# Worked Problems in Binding the Outer Membrane Lipoprotein Blc

Target, outer membrane lipoprotein Blc from *Xanthomonas* (possibly one domain of it): MSKIMGTWYVIARMPNAVERGHVTSRDEYTLVEDGKVAVRYLYRDGFGEPEKQVNARASVDADSGNRDWRVWFYKVIPAKQRILEIAPDGSWMLISYPGRDLAWIFSRKPDMSRDQYRMLVNKMRDDYSIYTDKLKRVPQLREQVDRLGFEVPNKR

Starting binder, a 67-residue minibinder: SNESYKQLMKRLKALEKSGDPDKDEVIEIIQKLYEKLEEADAEGDEEAARAYLRAIMFGLKILGLND

Structure prediction before any mutation:
């Protein structure tokens, strides 16, 4: 569990209405008690916009090897995630949503080299059978805005 | 089960005006709207998904759960 806790920057994710146009997006995981995690999703609508947060609580299934999470946003909106893989050095994670065509690439750092990004996208496709053609990179740095393959911010 | 977006919004607006809204009913409506949002996202219907998200945020405001 300690390897999973802390800050995870969203490097890329499948398009969805909840995360559309967000920049600087990241999750913060804090262990509250055995099998229970406080989740904060932090984002901006643009690099000149104030930071916003969404709070959730997660129950983690120990029988899954801590891979299957049930997440409750605002206490009332149920969601799921499955950790597909954690880097041996703990630097990245691959996430899916069971039963939906959603996936995420998380990193401990806000930037990621082109080669490492390509390797992780190939891994999602080849090892986990995820259809990655729709995957969009999330701008974590201002200079990434308007680059090919990156999400367009809600506000500039 | 088969309530339309319009029917769900009508219920939410009535609950907002009541002064002491039934929180369990507001939660039910939010969860139905979220199911619609998930379906709209899966179909690529971005306009519908955004409308459902706005309605969810309205319902959360009634509960005092969003900023």
């Amino acid at each position: 569990m300690s390897k999973i806790m802390g800050t995870w920057y969203v490097i890329a994710r499948m398009p969805n209405a909840v995360e559309r146009g967000h920049v600087t997006s990241r999750d913060e995981y804090t262990l509250v008690e055995d099998g229970k995690v406080a989740v904060r999703y932090l984002y901006r609508d643009g690099f000149g916009e104030p930071e916003k947060q969404v709070n959730a609580r997660a129950s983690v299934d120990a029988d899954s090897g801590n891979r299957d999470w049930r997440v409750w946003f605002y206490k009332v909106i149920p969601a799921k995630q499955r950790i597909l893989e954690i880097a041996p050095d703990g630097s990245w994670m691959l996430i899916s949503y069971p039963g939906r065509d959603l996936a995420w690439i998380f990193s401990r750092k806000p930037d990621m080299s082109r080669d490492q990004y390509r390797m992780l996208v190939n891994k999602m496709r080849d090892d986990y059978s995820i259809y990655t053609d729709k995957l969009k990179r999330v701008p974590q740095l201002r200079e990434q805005v308007d680059r090919l393959g990156f999400e367009v911010p809600n506000k500039r | 089960s088969n309530e339309s977006y319009k029917q769900l919004m009508k219920r939410l607006k009535a609950l907002e005006k009541s002064g002491d809204p039934d929180k369990d009913e507001v939660i039910e409506i939010i969860q139905k709207l979220y199911e619609k949002l998930e379906e709209a996202d899966a179909e690529g219907d971005e306009e519908a998904a955004r409308a459902y998200l706005r309605a969810i945020m309205f319902g959360l405001k009634i509960l005092g759960l969003n900023d």

Every structure and every verdict on binding below is computed; none comes from a laboratory measurement.

## Tyr74 and the Asn16–Ala17 stretch

Q: The starting binder is the first incumbent. Its Leu60, on helix 3, packs against the target's Tyr74, a loop residue. What does the swap L60Y do?

A: It is predicted to diminish binding strongly, so the incumbent stays. Leucine's contact with Tyr74 is gone, and the new tyrosine has no reliably predicted place at the interface. A bulkier side chain with a polar hydroxyl may be hard to accommodate here.

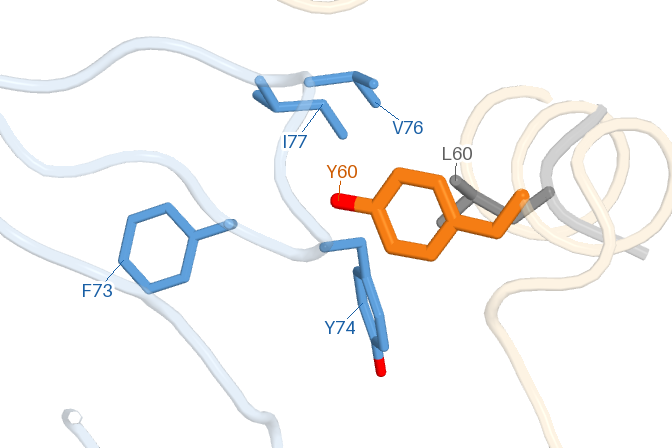
Close-up of L60Y, with the old side chain in gray, the new one in orange, and the target's Phe73, Tyr74, Val76 and Ile77 in blue. In every panel, a dashed line is a polar contact in that particular model; a bond that most other predictions lack is treated as absent in the text.

Q: Asp41, on the binder's helix 2, packs on the target's Asn16 and Ala17 and hydrogen-bonds to the backbone of Ala17. What if D41N removes its charge but keeps its approximate size?

A: The calculation disfavors this design, and the incumbent is kept. Asn41 retains the hydrogen bond and the Asn16 contact but no longer packs on Ala17. Elsewhere, the binder's Glu46 gains a salt bridge with the target's Arg20, which does not rescue the result. The lost negative charge may matter, since Arg20 and Arg100 make this side of the target positive.

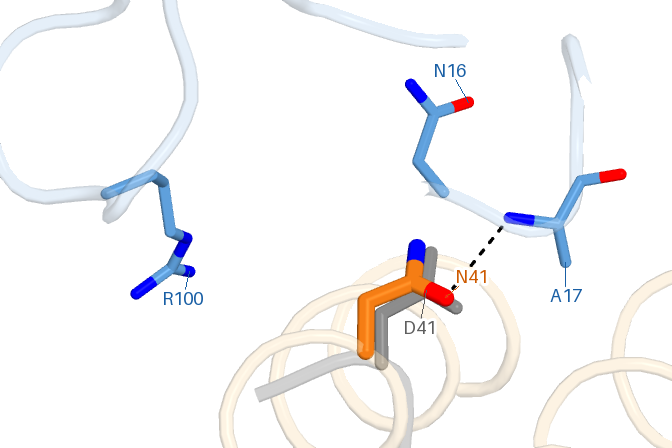
Close-up of D41N with the target's Asn16, Ala17 and Arg100.

## The strand from Val76 to Pro78

Q: Tyr34, in the middle of helix 2, packs on the target's Ile77. How does Y34W compare?

A: This swap is expected to help, and the design becomes the incumbent. Trp34 still covers Ile77, adds contacts with the target's Val18 and Pro78, and hydrogen-bonds to the backbone of Pro78. The larger aromatic surface probably suits this mostly nonpolar patch.

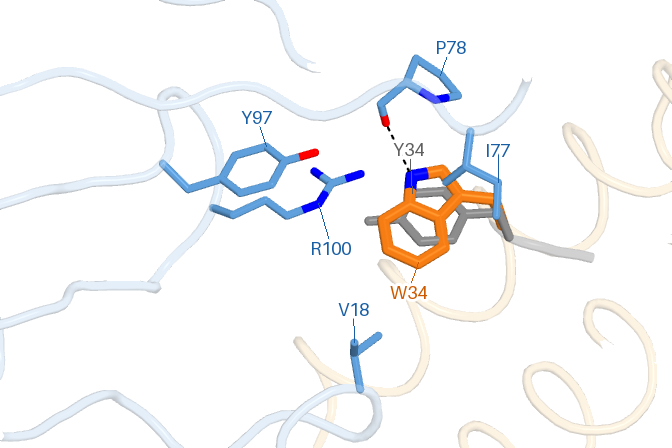
Close-up of Y34W with the target's Val18, Ile77, Pro78, Tyr97 and Arg100.

Q: Ile27, nearer the start of helix 2, packs on the target's Val76. Does trimming it slightly with I27V matter?

A: The computed change is negligible, and the incumbent is retained. Val27 keeps the same contact with Val76. Both side chains are branched and nonpolar, which likely explains why they are nearly interchangeable here.

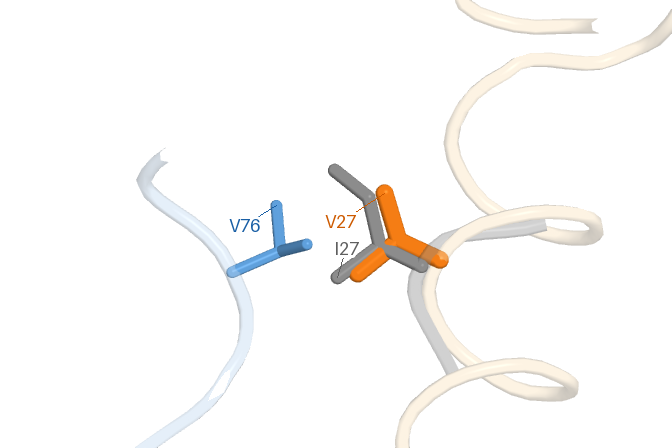
Close-up of I27V with the target's Val76.

Q: Gln31 sits between those two positions on helix 2 and hydrogen-bonds to the backbone of the target's Val76. What happens when Q31N shortens it?

A: The swap is computed to be unfavorable, so it is not carried forward. Asn31 loses the hydrogen bond and only grazes Val76 and Pro78. The binder's Trp34 also loses its contact with Pro78, while its Leu65 gains one with Val76. Asparagine has the same amide group on a shorter chain, so reach is the likely problem.

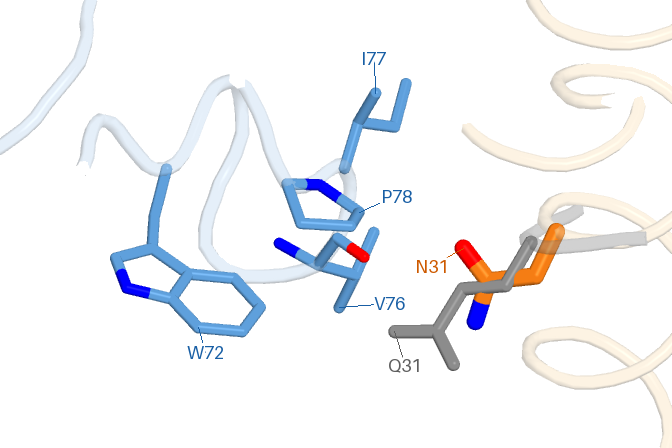
Close-up of Q31N with the target's Trp72, Val76, Ile77 and Pro78.

## Across helices 2 and 3

Q: One design combines I30A on helix 2 with R50K, L53F and L60T on helix 3. In the incumbent, Ile30 packs on the target's Ile77, Arg50 lies against Arg20 despite their like charges, Leu53 lightly touches Ala17 and Val18, and Leu60 packs on Tyr74. What is the combined effect?

A: It is expected to hurt badly, and the incumbent stands. Ala30 scarcely reaches Ile77, plausibly because it is so small. Lys50 keeps the like-charge contact with Arg20, Phe53 packs more fully on Ala17 and Val18, and Thr60 still meets Tyr74, joined there by the binder's Met57. Meanwhile, Asp41 loses both its Asn16 contact and its hydrogen bond to Ala17. With four swaps made together, the blame cannot be divided.

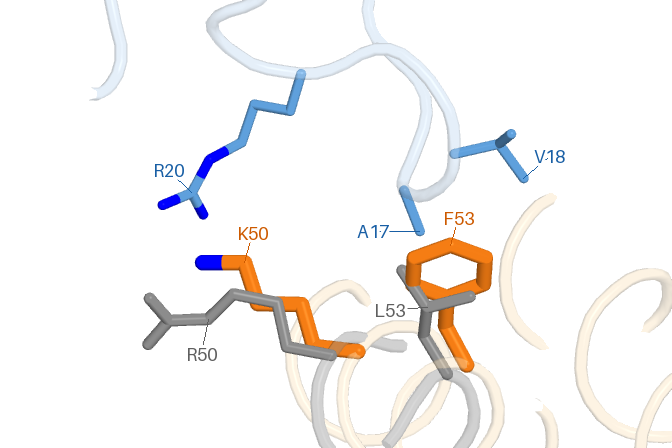
Close-up of R50K and L53F with the target's Ala17, Val18 and Arg20.

Q: Another design joins W34D and R50L with N66S and D67Y in the C-terminal tail. Trp34 contacts the target's Val18, Ile77 and Pro78, Arg50 lies against Arg20, and Asn66 and Asp67 lightly touch Tyr74 and Gln53. What follows?

A: Binding is predicted to diminish strongly, leaving the incumbent in place. None of the four new side chains has a dependable predicted position on the target. Putting a small, charged residue where a large aromatic one met nonpolar neighbors is a plausible contributor, but this design cannot separate it from the other three swaps.

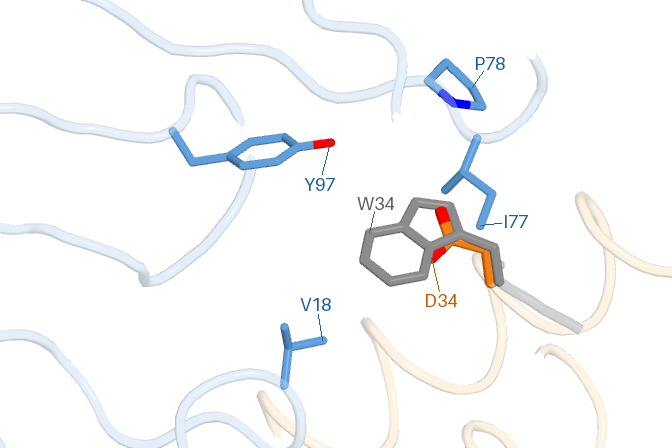
Close-up of W34D with the target's Val18, Ile77, Pro78 and Tyr97.

## Helix 1 and the Arg100 loop

Q: K10A on helix 1 is paired with A42D on helix 2. Neither original residue has a steady contact with the target. What does the pair do?

A: The calculation favors it, and this design is the new incumbent. Asp42 packs on the target's Arg100 and forms a salt bridge with it, while position 10 remains without contact. Opposite charges offer a likely reason for the gain, although the pair does not isolate A42D from K10A.

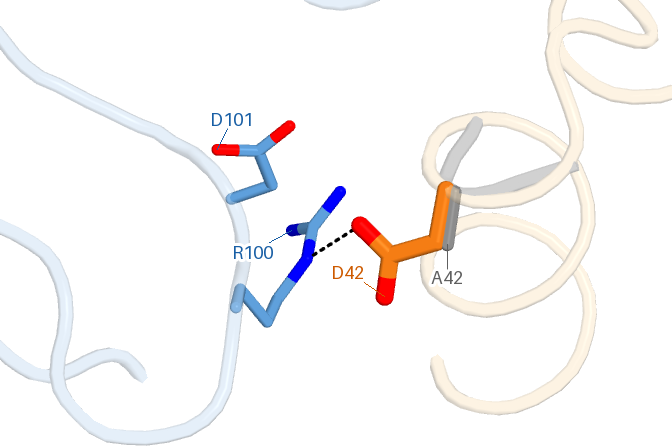
Close-up of A42D with the target's Arg100 and Asp101.

## Helix 3, from Tyr74 to Arg20

Q: Leu60 still packs on the target's Tyr74. Can a long, charged side chain do the same job, as in L60K?

A: The swap is computed to be unfavorable, and the incumbent remains. Lys60 does keep contact with Tyr74, so touching that residue is not enough. Lysine's positive charge is probably a poorer match than leucine's nonpolar surface.

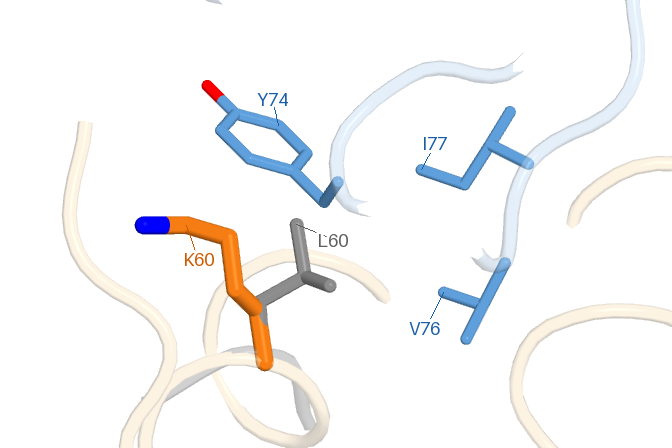
Close-up of L60K with the target's Tyr74, Val76 and Ile77.

Q: Arg50 faces a like charge on the target's Arg20. What does reversing the binder's charge with R50D achieve?

A: Overall, the prediction hardly moves, and the incumbent is not replaced. Asp50 forms a salt bridge with Arg20, the binder's Asp41 forms another, and its Leu37 packs on Ala17. These contacts look better on paper, and they do not explain why no gain is computed.

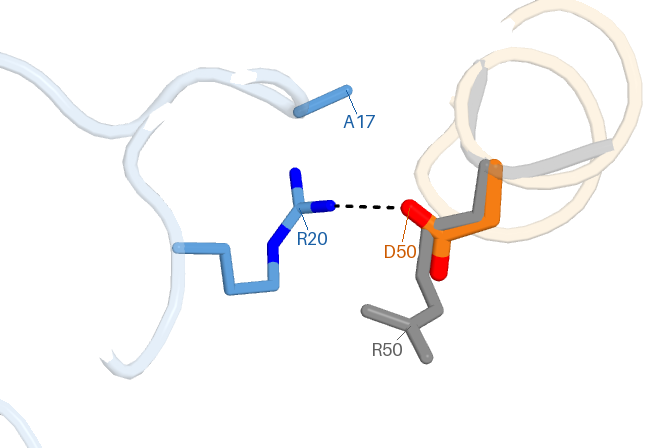
Close-up of R50D with the target's Ala17 and Arg20.

## Tyr97, Arg100 and their neighbors

Q: Glu38, on helix 2, hydrogen-bonds to the target's Tyr97 and both packs on and forms a salt bridge with Arg100. Is the shorter acid in E38D an adequate substitute?

A: It is expected to hurt badly, so the incumbent holds. Asp38 keeps the salt bridge and packing with Arg100, and its backbone gains a hydrogen bond to that residue, but the Tyr97 bond disappears. The binder's Asp42 also stops packing on Arg100, while Leu65 gains a contact with Tyr74. The shorter side chain may simply fall short of Tyr97.

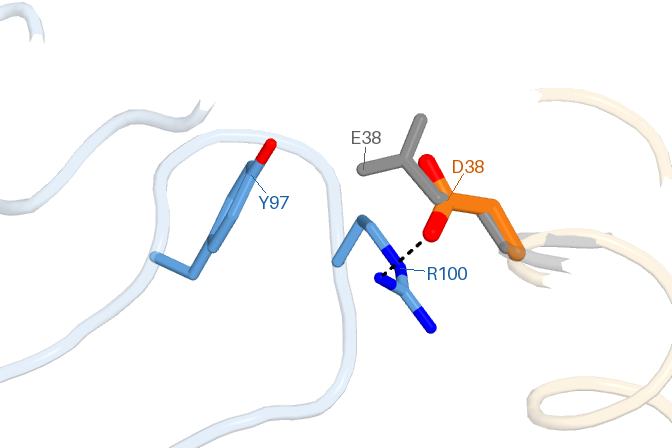
Close-up of E38D with the target's Tyr97 and Arg100.

Q: In the incumbent, Asp41 packs on the target's Asn16, hydrogen-bonds to the backbone of Ala17 and forms a salt bridge with Arg100. What if D41A removes its polar group?

A: Binding is predicted to diminish strongly, and the swap is dropped. Ala41 only brushes Arg100, and all three earlier contacts vanish. A new contact between the binder's Leu65 and Tyr74 does not compensate. Alanine has neither charge nor a polar side-chain group, which likely accounts for much of the loss.

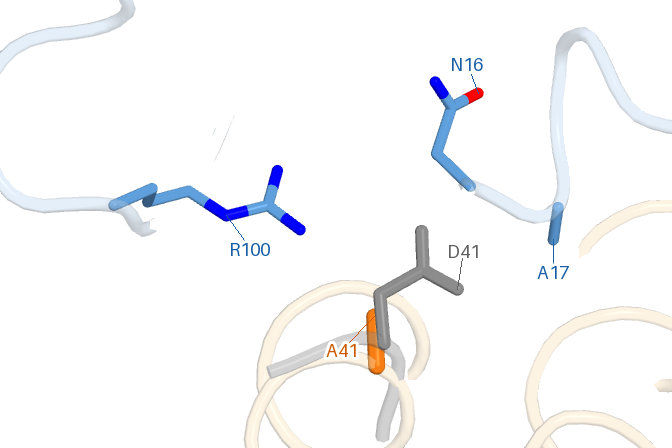
Close-up of D41A with the target's Asn16, Ala17 and Arg100.

Q: Position 38 comes up again, now with E38L, which gives up the acid for a nonpolar side chain of similar size. How does it fare?

A: This design is favored by the calculation and becomes the incumbent. Leu38 packs on Tyr97 and Arg100, replacing Glu38's hydrogen bond and salt bridge. Asp41 loses its salt bridge with Arg100, but the binder's Glu35 gains one. Asp42 adds a hydrogen bond to the backbone of Asp101, and Ile30 packs on Val76. Leucine's nonpolar surface may suit Tyr97's ring while nearby acids still answer Arg100's charge.

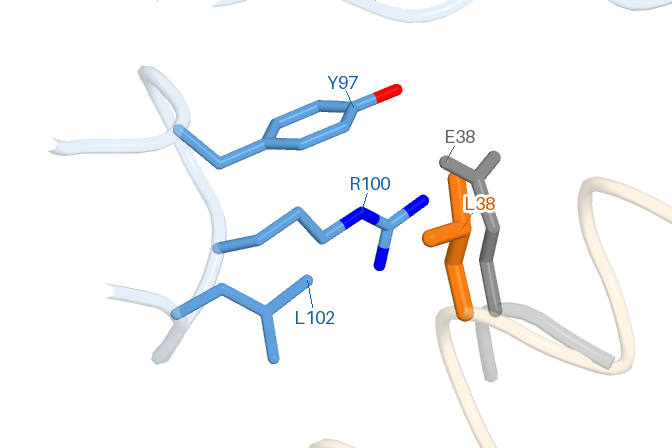
Close-up of E38L with the target's Tyr97, Arg100 and Leu102.

Q: I27M and D42A are made together on helix 2. Ile27 packs on the target's Val76, while Asp42 holds Arg100 and the backbone of Asp101. What is the result?

A: The pair is computed to be highly unfavorable, and the incumbent stays. Met27 preserves the Val76 contact, but Ala42 loses everything Asp42 made and merely grazes Lys134. The binder's Leu65 also lets go of Val76. The missing negative charge beside Arg100 is a likely factor, though the two swaps are not tested apart.

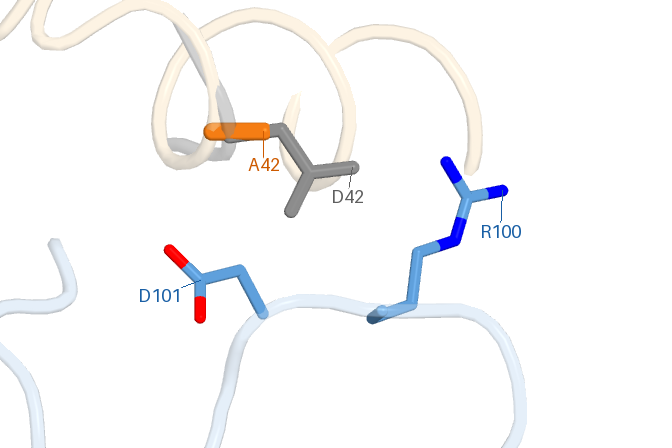
Close-up of D42A with the target's Arg100 and Asp101.

## Helix 1, helices 2 and 3, and the tail

Q: Glu16 lies on helix 1 with no steady contact with the target. What does the charge reversal E16K do?

A: No meaningful change is predicted, and the incumbent is kept. Lys16 makes no steady contact either, so a weak effect is unsurprising.

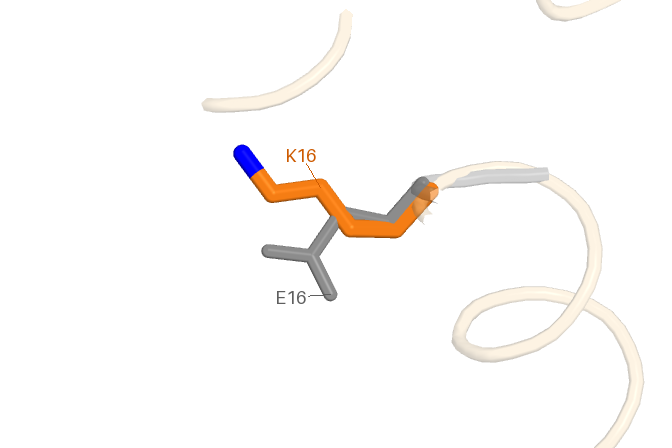
Close-up of E16K, where no target residue is close enough to be drawn.

Q: Four swaps arrive together: L37M and E39F on helix 2, R50D on helix 3 and N66I in the tail. Leu37 has no steady contact, Glu39 grazes the target's Arg100, Arg50 faces Arg20, and Asn66 grazes Tyr74. What do they do jointly?

A: They are expected to help, and this design replaces the incumbent. Met37 packs on Ala17 and Val18, Asp50 forms a salt bridge with Arg20, and Ile66 packs on Tyr74. Phe39 still only grazes Arg100. Leu60 also reaches Ile77, while Asp42 now sits near the like charge of Asp101. Added nonpolar contact may contribute, but the gain belongs to the set, not to any one swap.

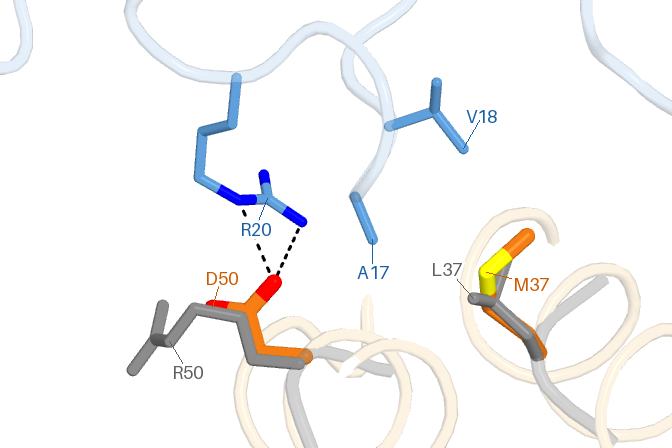
Close-up of R50D and L37M with the target's Ala17, Val18 and Arg20.

## The whole interface

That last design is the overall best, and its binding is predicted to be far stronger than the starting binder's.

Final binder: SNESYKQLMARLKALEKSGDPDKDEVIEIIQKLWEKMLFADDEGDEEAADAYLRAIMFGLKILGLID

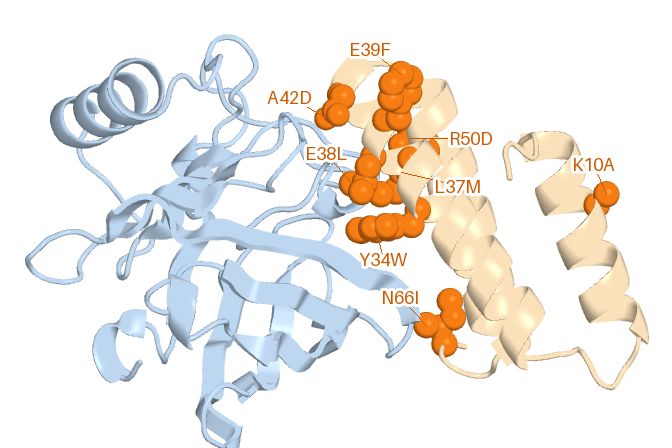
The whole final complex, with the target in pale blue, the binder in pale orange, and the side chains that differ from the start shown as orange spheres.

## What this target wants from a binder

The predictions favor a nonpolar core on helix 2. Position 34 wants a large aromatic side chain, with tryptophan preferred to tyrosine over Val18, Ile77 and Pro78. Position 27 accepts isoleucine or valine against Val76. Position 31 favors glutamine, whose longer side chain reaches the Val76 backbone where asparagine does not.

Around the target's Arg100, the predictions favor acids in particular places. Asp41 is best left alone: both asparagine and alanine are disfavored. Asp42 appears valuable, although it was added and removed only alongside other swaps. Position 38 favors leucine over glutamate, and glutamate over aspartate.

On helix 3, position 60 favors leucine beside Tyr74; tyrosine and lysine are both disfavored, and threonine appears only in a poor combination. At position 50, an acid can pair with Arg20, but alone it brings no clear computed gain. Nonpolar side chains at positions 37 and 66 look promising, with their separate effects unresolved.

What to avoid, then, is shortening side chains that must reach, placing charge against the nonpolar patch, and stripping acids from the Arg100 side. A new contact is not, by itself, evidence of a better binder.